Changing a nanobody against a bacteriocin immunity protein

The target is a bacteriocin immunity protein from Ligilactobacillus, or possibly one domain of it. Proteins of this kind protect bacteria from their own antimicrobial peptides.

Target sequence: MITKDRTRDVISLIDERLRNEKFSKDREFVAICAWVRERLLEEELDSDELFGRIQSYAVNKRRKKPTIASDLEKALTMGRPLDVFIGWLRHLR

The binder is a nanobody of 115 residues, numbered sequentially along the chain rather than by an antibody scheme.

Starting design: QVQLVESGGALVQPGGSLRLSCAASGFALSTYVQRWYRQAPGKEREWVAGMSASGRVTSYEDSVKGRFTISRDDARNTVYLQMNSLKPEDTAVYYCNVQNYRSYWGQGTQVTVSS

Folding the sequences together gives this model.
């Protein structure tokens, strides 16, 4: 269960990252961020569904963004999807 | 119907080896992430090892690195955990987990490392 303080921090980080055109041009990334943001506001974030969305992104990006895809695939082998997502947001360049 | 069948748990002496198997039916393992977890009495279930759907990326919890190896046989649709140099601290029920948009769990197999 995620706390209200952690929810606020994650939403703030999403909003910060999407203000950068470098990241907001990636429609698949934006779609995941929008989905997470909505589910956090509704307190209905399903961990398994988040896992699937991150994994699909990694698969789709293997050719164009192989380093990010590989890092995400490795992180997902541990089964903590929200932590994977937060780490992804924090390490975007 | 999705099914996971675990086997290979046993009583072994410290320093021994075991190979756990998790045979999957109803889906191809290559479309899922595979993981092994373990749960010792009185403790929370903890992640041990994982493998990406492609099989290209593996990862391990620090205390098992160099001793445990996750692998997969796509022809048998089975994921394995090779456990070497076993210690009493490895005593636990070991669980197979697979995940895509849903996760599925096996029933667990008991590993006991004792003199």
């Amino acid at each position: 269960m995620i706390t209200k303080d952690r929810t606020r921090d994650v939403i703030s980080l999403i909003d910060e990252r999407l203000r950068n055109e470098k990241f907001s041009k990636d429609r698949e990334f934006v779609a995941i961020c929008a989905w997470v943001r909505e589910r956090l506001l509704e307190e209905e974030l399903d961990s398994d569904e988040l896992f699937g969305r991150i994994q699909s992104y990694a698969v789709n990006k293997r050719r164009k963004k192989p380093t990010i895809a590989s890092d995400l695939e490795k992180a997902l082998t541990m089964g903590r999807p929200l932590d994977v997502f937060i780490g992804w947001l924090r390490h975007l360049r | 119907q999705v099914q996971l069948v675990e086997s290979g748990g046993a009583l072994v002496q410290p320093g021994g080896s075991l190979r756990l198997s998790c045979a999957a039916s109803g889906f191809a393992l290559s479309t899922y992430v595979q993981r092994w977890y373990r749960q010792a009495p009185g403790k929370e279930r903890e992640w041990v090892a994982g493998m990406s759907a492609s099989g290209r990326v593996t990862s391990y919890e620090d205390s098992v690195k160099g001793r445990f190896t996750i692998s997969r046989d796509d022809a048998r649709n089975t994921v394995y955990l090779q456990m070497n140099s076993l210690k009493p601290e490895d005593t636990a029920v070991y669980y197979c987990n697979v995940q895509n948009y849903r996760s599925y769990w096996g029933q667990g197999t008991q590993v006991t490392v004792s003199s």

The site spans two helical stretches of the target, D48 to R62 and S70 to M78, along with the loop residue G79. The nanobody meets it with all three CDR loops and with framework residue W47, which lies against the target's T77 and M78. Each trial is made on the best design so far, the working design, and compared with it. All structures and binding effects here are computed rather than measured, so they may be mistaken.

Trial 1. G50Y, in CDR2, sends predicted binding sharply down. The binder's G50 only grazes the target's T77, and with tyrosine there the complex has no reliable pose. Glycine has no side chain, so a likely reading is that the target sits too close to admit a large ring.

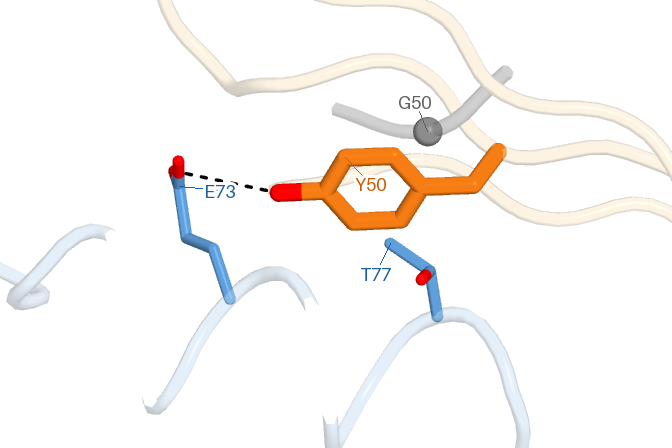
G50Y near target residues E73 and T77, with the old side chain in gray, the new one in orange and the target's residues in blue. Here and below, any dashes link polar atoms that lie close in one sampled model; a bond that most other predictions lack is treated as absent in the text.

Trial 2. The variant with G50Q and Q99L has a greatly decreased predicted affinity. In CDR3, Q99 hydrogen-bonds to the target's D48 and rests against its F51. Leucine cannot make that bond, and glutamine again adds bulk at binder position 50. No convincing pose emerges, and either change could be responsible.

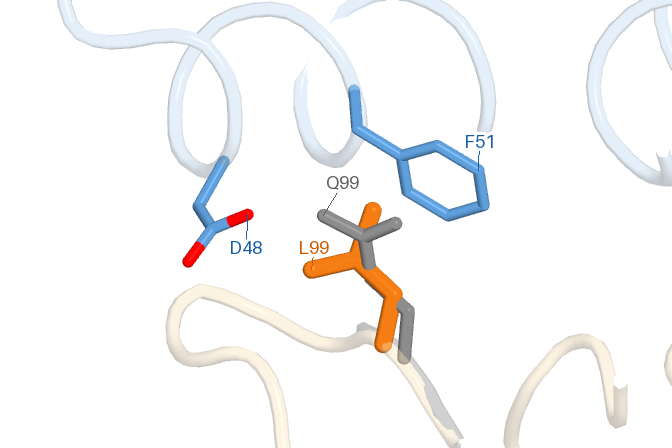
Q99L with target residues D48 and F51, the variant laid onto the earlier design's pose.

Trial 3. Together, R35Q and A53I are predicted to destabilize the complex severely. R35, in CDR1, hydrogen-bonds to the target backbone at L76 and T77 and lies against T77 and G79, while the binder's A53 has no lasting contact. Glutamine may be too short to stand in for arginine, but the variant's placement is uncertain and the two effects cannot be separated.

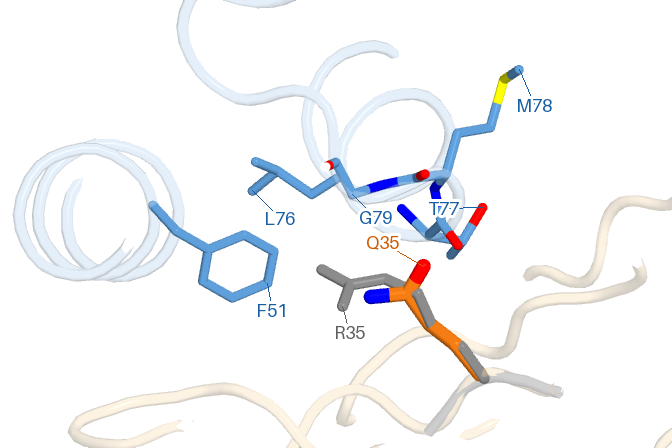
R35Q, overlaid on the earlier pose, with target residues L76, T77 and G79.

Trial 4. For R35L with S52V, the computed call is strongly unfavorable. Leucine has no side-chain donor to replace R35's bonds to the target backbone. Valine puts a branched, nonpolar group in CDR2 where S52 just brushes the target's T77. The pair yields no dependable pose, and both changes remain suspects.

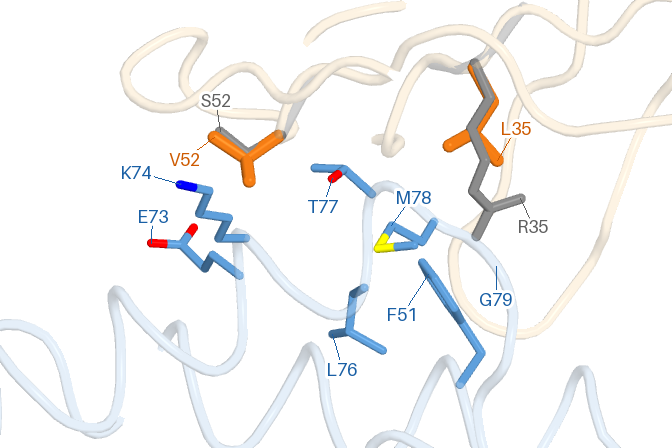
R35L and S52V, overlaid on the earlier pose, with target residues including F51, L76 and T77.

Trial 5. Once R35S is introduced, the nanobody is predicted to be a much weaker binder. It no longer docks convincingly, and this time the change at position 35 stands alone. The target's L76 and T77 lie near the end of a helix, where backbone carbonyls are often free to accept hydrogen bonds. Arginine probably suits them through its reach and multiple donors, a combination that serine, glutamine and leucine all lack.

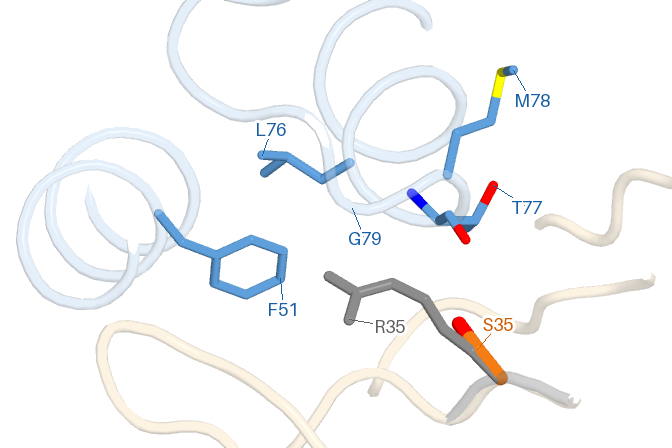
R35S, overlaid on the earlier pose, with target residues L76, T77 and G79.

Trial 6. The binder bearing R56Y and S59L, both in CDR2, is expected to engage the target far less tightly than the working design does. Tyrosine removes a positive charge that sits close to the target's R62, which looks helpful on paper. However, S59 touches the target's K74 and hydrogen-bonds to T77, a bond leucine cannot supply. Without a trustworthy pose, any benefit or cost of R56Y stays hidden.

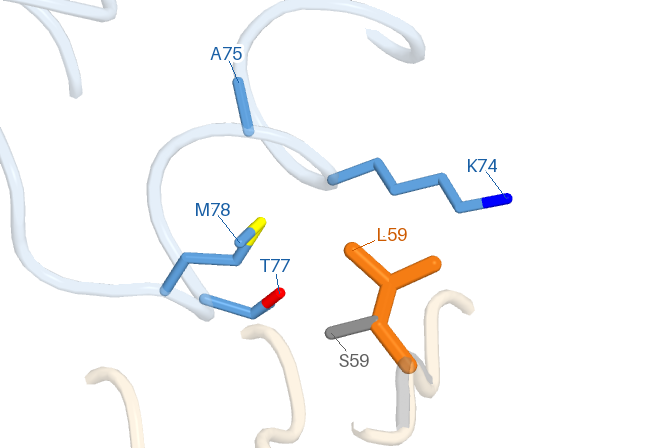
S59L, overlaid on the earlier pose, with target residues K74, T77 and M78.

Trial 7. With T58E, modelled binding drops steeply. The binder's T58 makes only glancing contact with the target's K74, and although glutamate might seem a natural partner for lysine, the variant finds no settled position. So faint a contact does not explain so large a loss.

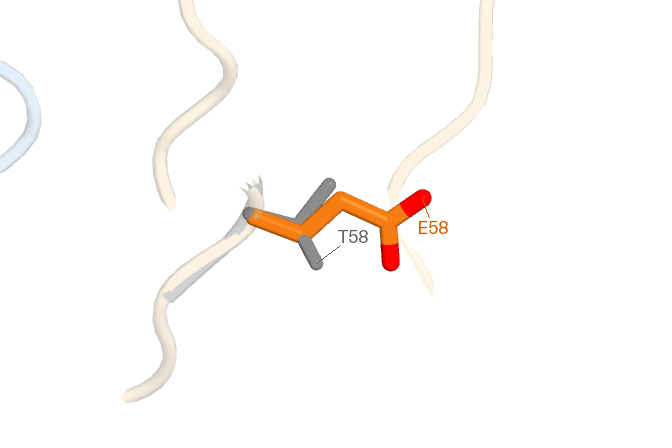
T58E, overlaid on the earlier pose, with no target residue close enough to be drawn.

Trial 8. The S59Y variant's predicted affinity decreases dramatically. S59 fits against the target's K74 while bonding to T77, whereas Y59 gives no credible arrangement. Tyrosine keeps a hydroxyl but holds it much farther from the backbone. This suggests the spot needs a small polar side chain, which also fits the earlier result with leucine.

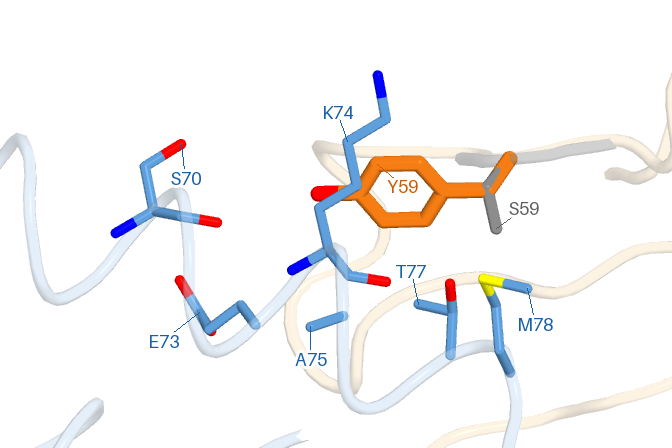
S59Y, overlaid on the earlier pose, with target residues including E73, K74 and T77.

Trial 9. A53T and S103N together are predicted to stabilize the complex. A53, in CDR2, has no consistent partner, but threonine brings a hydroxyl and forms a hydrogen bond with the target's R62. In CDR3, N103 skims the target's D48 just as S103 does. The new bond is a plausible explanation, though neither change is tested alone. Both enter the working design.

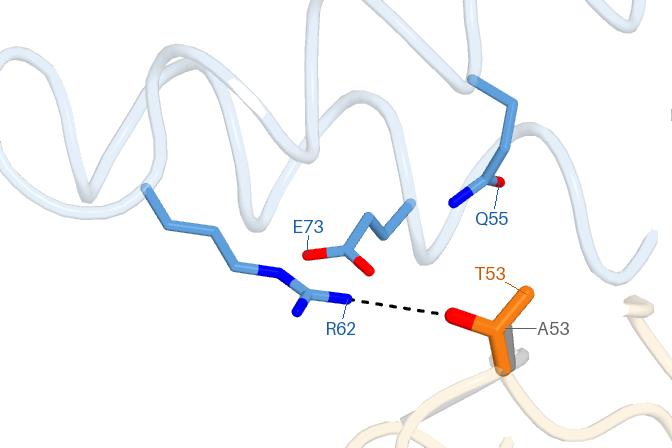
A53T with target residues Q55, R62 and E73.

Trial 10. The computed verdict on N100S is unfavorable. Asparagine and serine at this CDR3 position both make only light contact with the target's D48, F51 and G52, so the contacts leave the loss unexplained. The working design keeps N100.

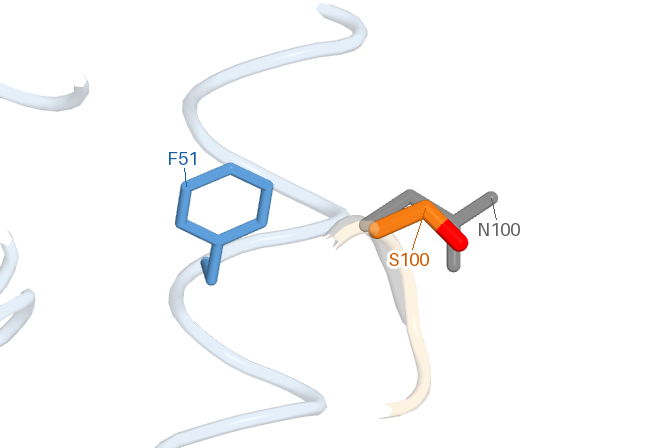
N100S with target residue F51.

Trial 11. V33I makes the nanobody a weaker binder in the prediction. V33, in CDR1, nestles against the target's F51 and T77, while I33 meets F51 and L76. Elsewhere, the binder's Y101 loses a hydrogen bond to the backbone of target G52, and its R56 no longer sits close to the like-charged R62. One extra carbon seems enough to shift the fit across the interface, and valine stays.

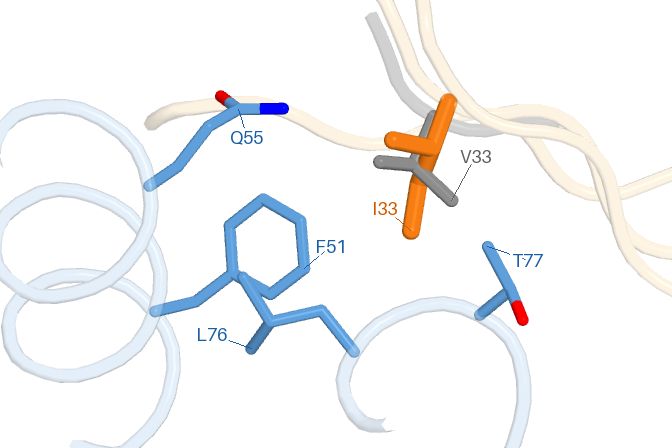
V33I with target residues F51, L76 and T77.

Trial 12. The binder bearing V57I is predicted to hold the target more tightly than the working design does. V57, in CDR2, rests on the target's K74, and isoleucine keeps that contact while also reaching S70. These target residues are one helical turn apart, and the longer side chain probably covers more of the surface between them, including lysine's nonpolar stem. I57 is carried forward.

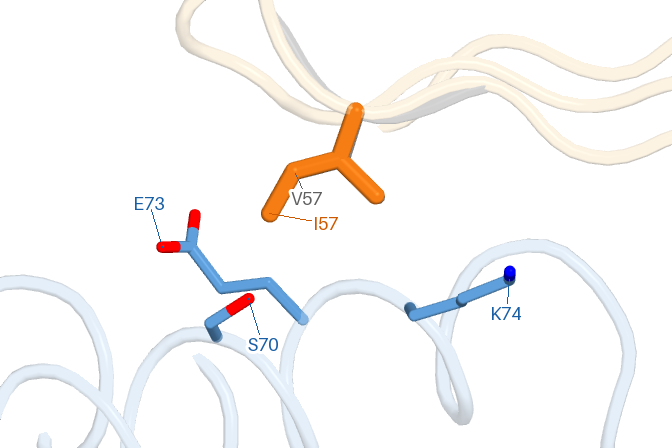
V57I with target residues S70, E73 and K74.

Trial 13. With Q99R, predicted binding falls a long way. Q99 bonds to the target's D48 and leans on F51, and arginine could in principle make a salt bridge with that aspartate. Instead the complex has no well-defined pose. Glutamine may offer the needed pairing of modest length and a polar tip, since arginine is longer and the leucine tried earlier cannot form the bond.

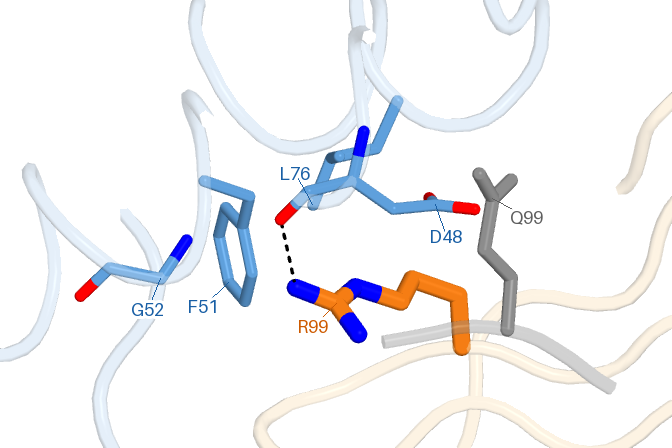
Q99R with target residues D48, F51, G52 and L76.

Trial 14. Combining R35Q and N100D greatly decreases the computed affinity. In the working design, R35 bonds to the backbone of target L76 and lies against T77. Glutamine shortens that reach, while aspartate puts a negative charge where N100 brushes the target's acidic D48. Either could account for the lack of a reliable pose, though every variant lacking R35 has fared badly.

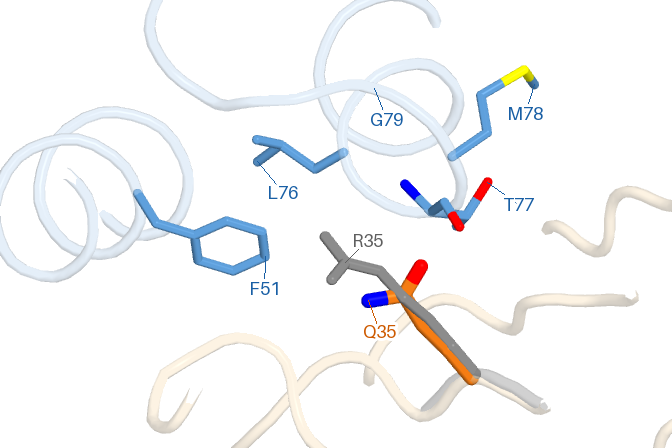
R35Q, overlaid on the earlier pose, with target residues including F51, L76 and T77.

Trial 15. V33R is predicted to be highly destabilizing. Valine's compact, nonpolar contact with the target's F51 and T77 gives way to a long, charged side chain, and the binder can no longer be placed with confidence. As with isoleucine, size is a likely problem, and burying a charge beside phenylalanine may add to it.

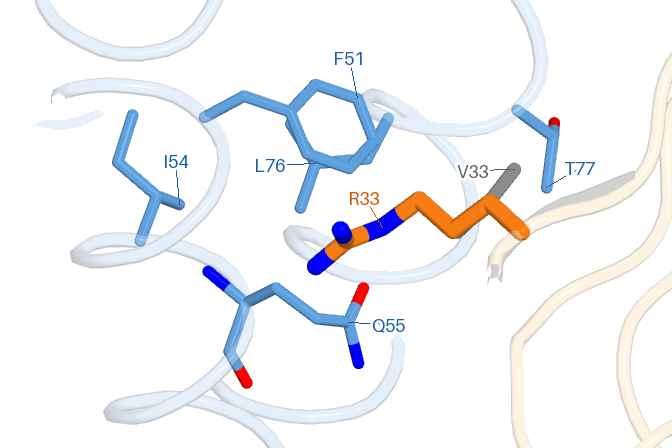
V33R with target residues including F51, Q55 and T77.

Trial 16. V33I, now on the working design that carries I57, gets a strongly unfavorable prediction. I33 keeps valine's contacts with the target's F51 and T77 and adds L76. Yet the binder's I57 loses touch with target S70, and its Y101 loses a hydrogen bond to target S56. In both isoleucine trials contacts disappear elsewhere, suggesting that the larger side chain nudges the whole nanobody out of position.

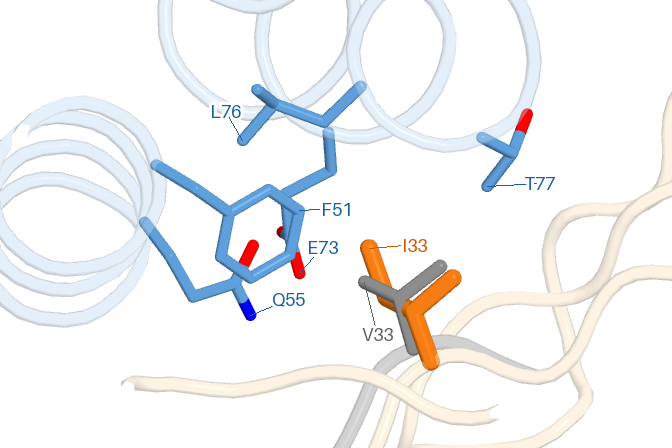
V33I with target residues including F51, L76 and T77.

Trial 17. Once S54D is introduced, the nanobody is predicted to be a tighter binder. S54, in CDR2, only grazes the target's R62, while aspartate presses against it and forms a salt bridge. The new negative charge also lies near the target's E73, but the attraction to arginine apparently outweighs that repulsion. D54 is kept.

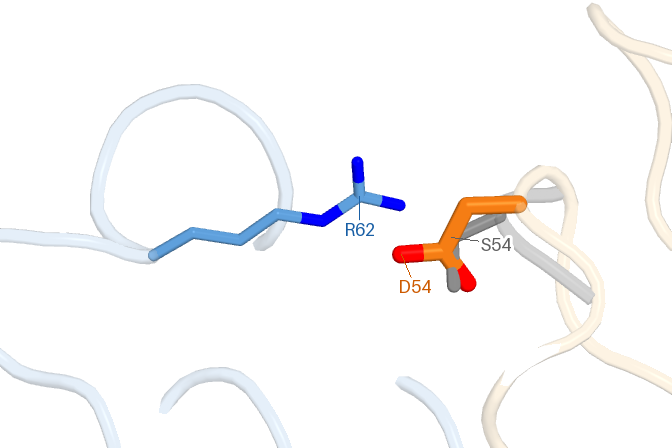
S54D with target residue R62.

The best design overall carries A53T, S54D, V57I and S103N. Its predicted binding is far better than that of the starting design, and its interface is modelled with confidence.

Final design: QVQLVESGGALVQPGGSLRLSCAASGFALSTYVQRWYRQAPGKEREWVAGMSTDGRITSYEDSVKGRFTISRDDARNTVYLQMNSLKPEDTAVYYCNVQNYRNYWGQGTQVTVSS

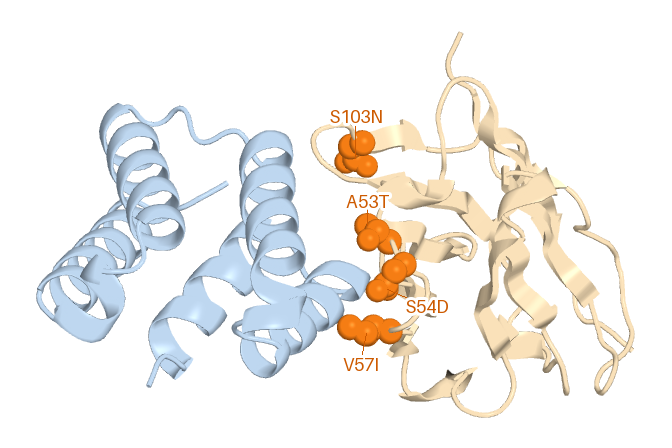
The whole final complex, with the target in pale blue, the binder in pale orange and the side chains that differ from the start as orange spheres.

So what does this target want from a binder? Around its F51, L76 and T77, the predictions favor a close fit and well-placed hydrogen bonds. On the binder, that means compact V33 against F51 and T77, long R35 reaching the backbone of L76, and small, polar S59 bonding to T77. Q99 supplies a neutral amide for the target's D48 while resting on F51. Two other binder aromatics carry part of the interface, although neither is varied: W47 covers T77 and M78 and bonds to the backbone of T77, and Y101 lies across E49, G52 and R53 and bonds to S56.

The predicted gains center on CDR2. The target's R62 favors an acidic partner at binder position 54 and accepts a hydrogen bond partner in T53, whose benefit is seen only together with S103N. The target's S70 and K74 favor the slightly longer nonpolar side chain of isoleucine at binder position 57.

The predictions argue against extra bulk at binder positions 33, 50 and 59, and against giving up R35, Q99 or N100. They also discourage adding a charge just because an opposite one is nearby, as T58E and Q99R show. The charge they do reward, D54, forms a salt bridge while the rest of the interface stays in place.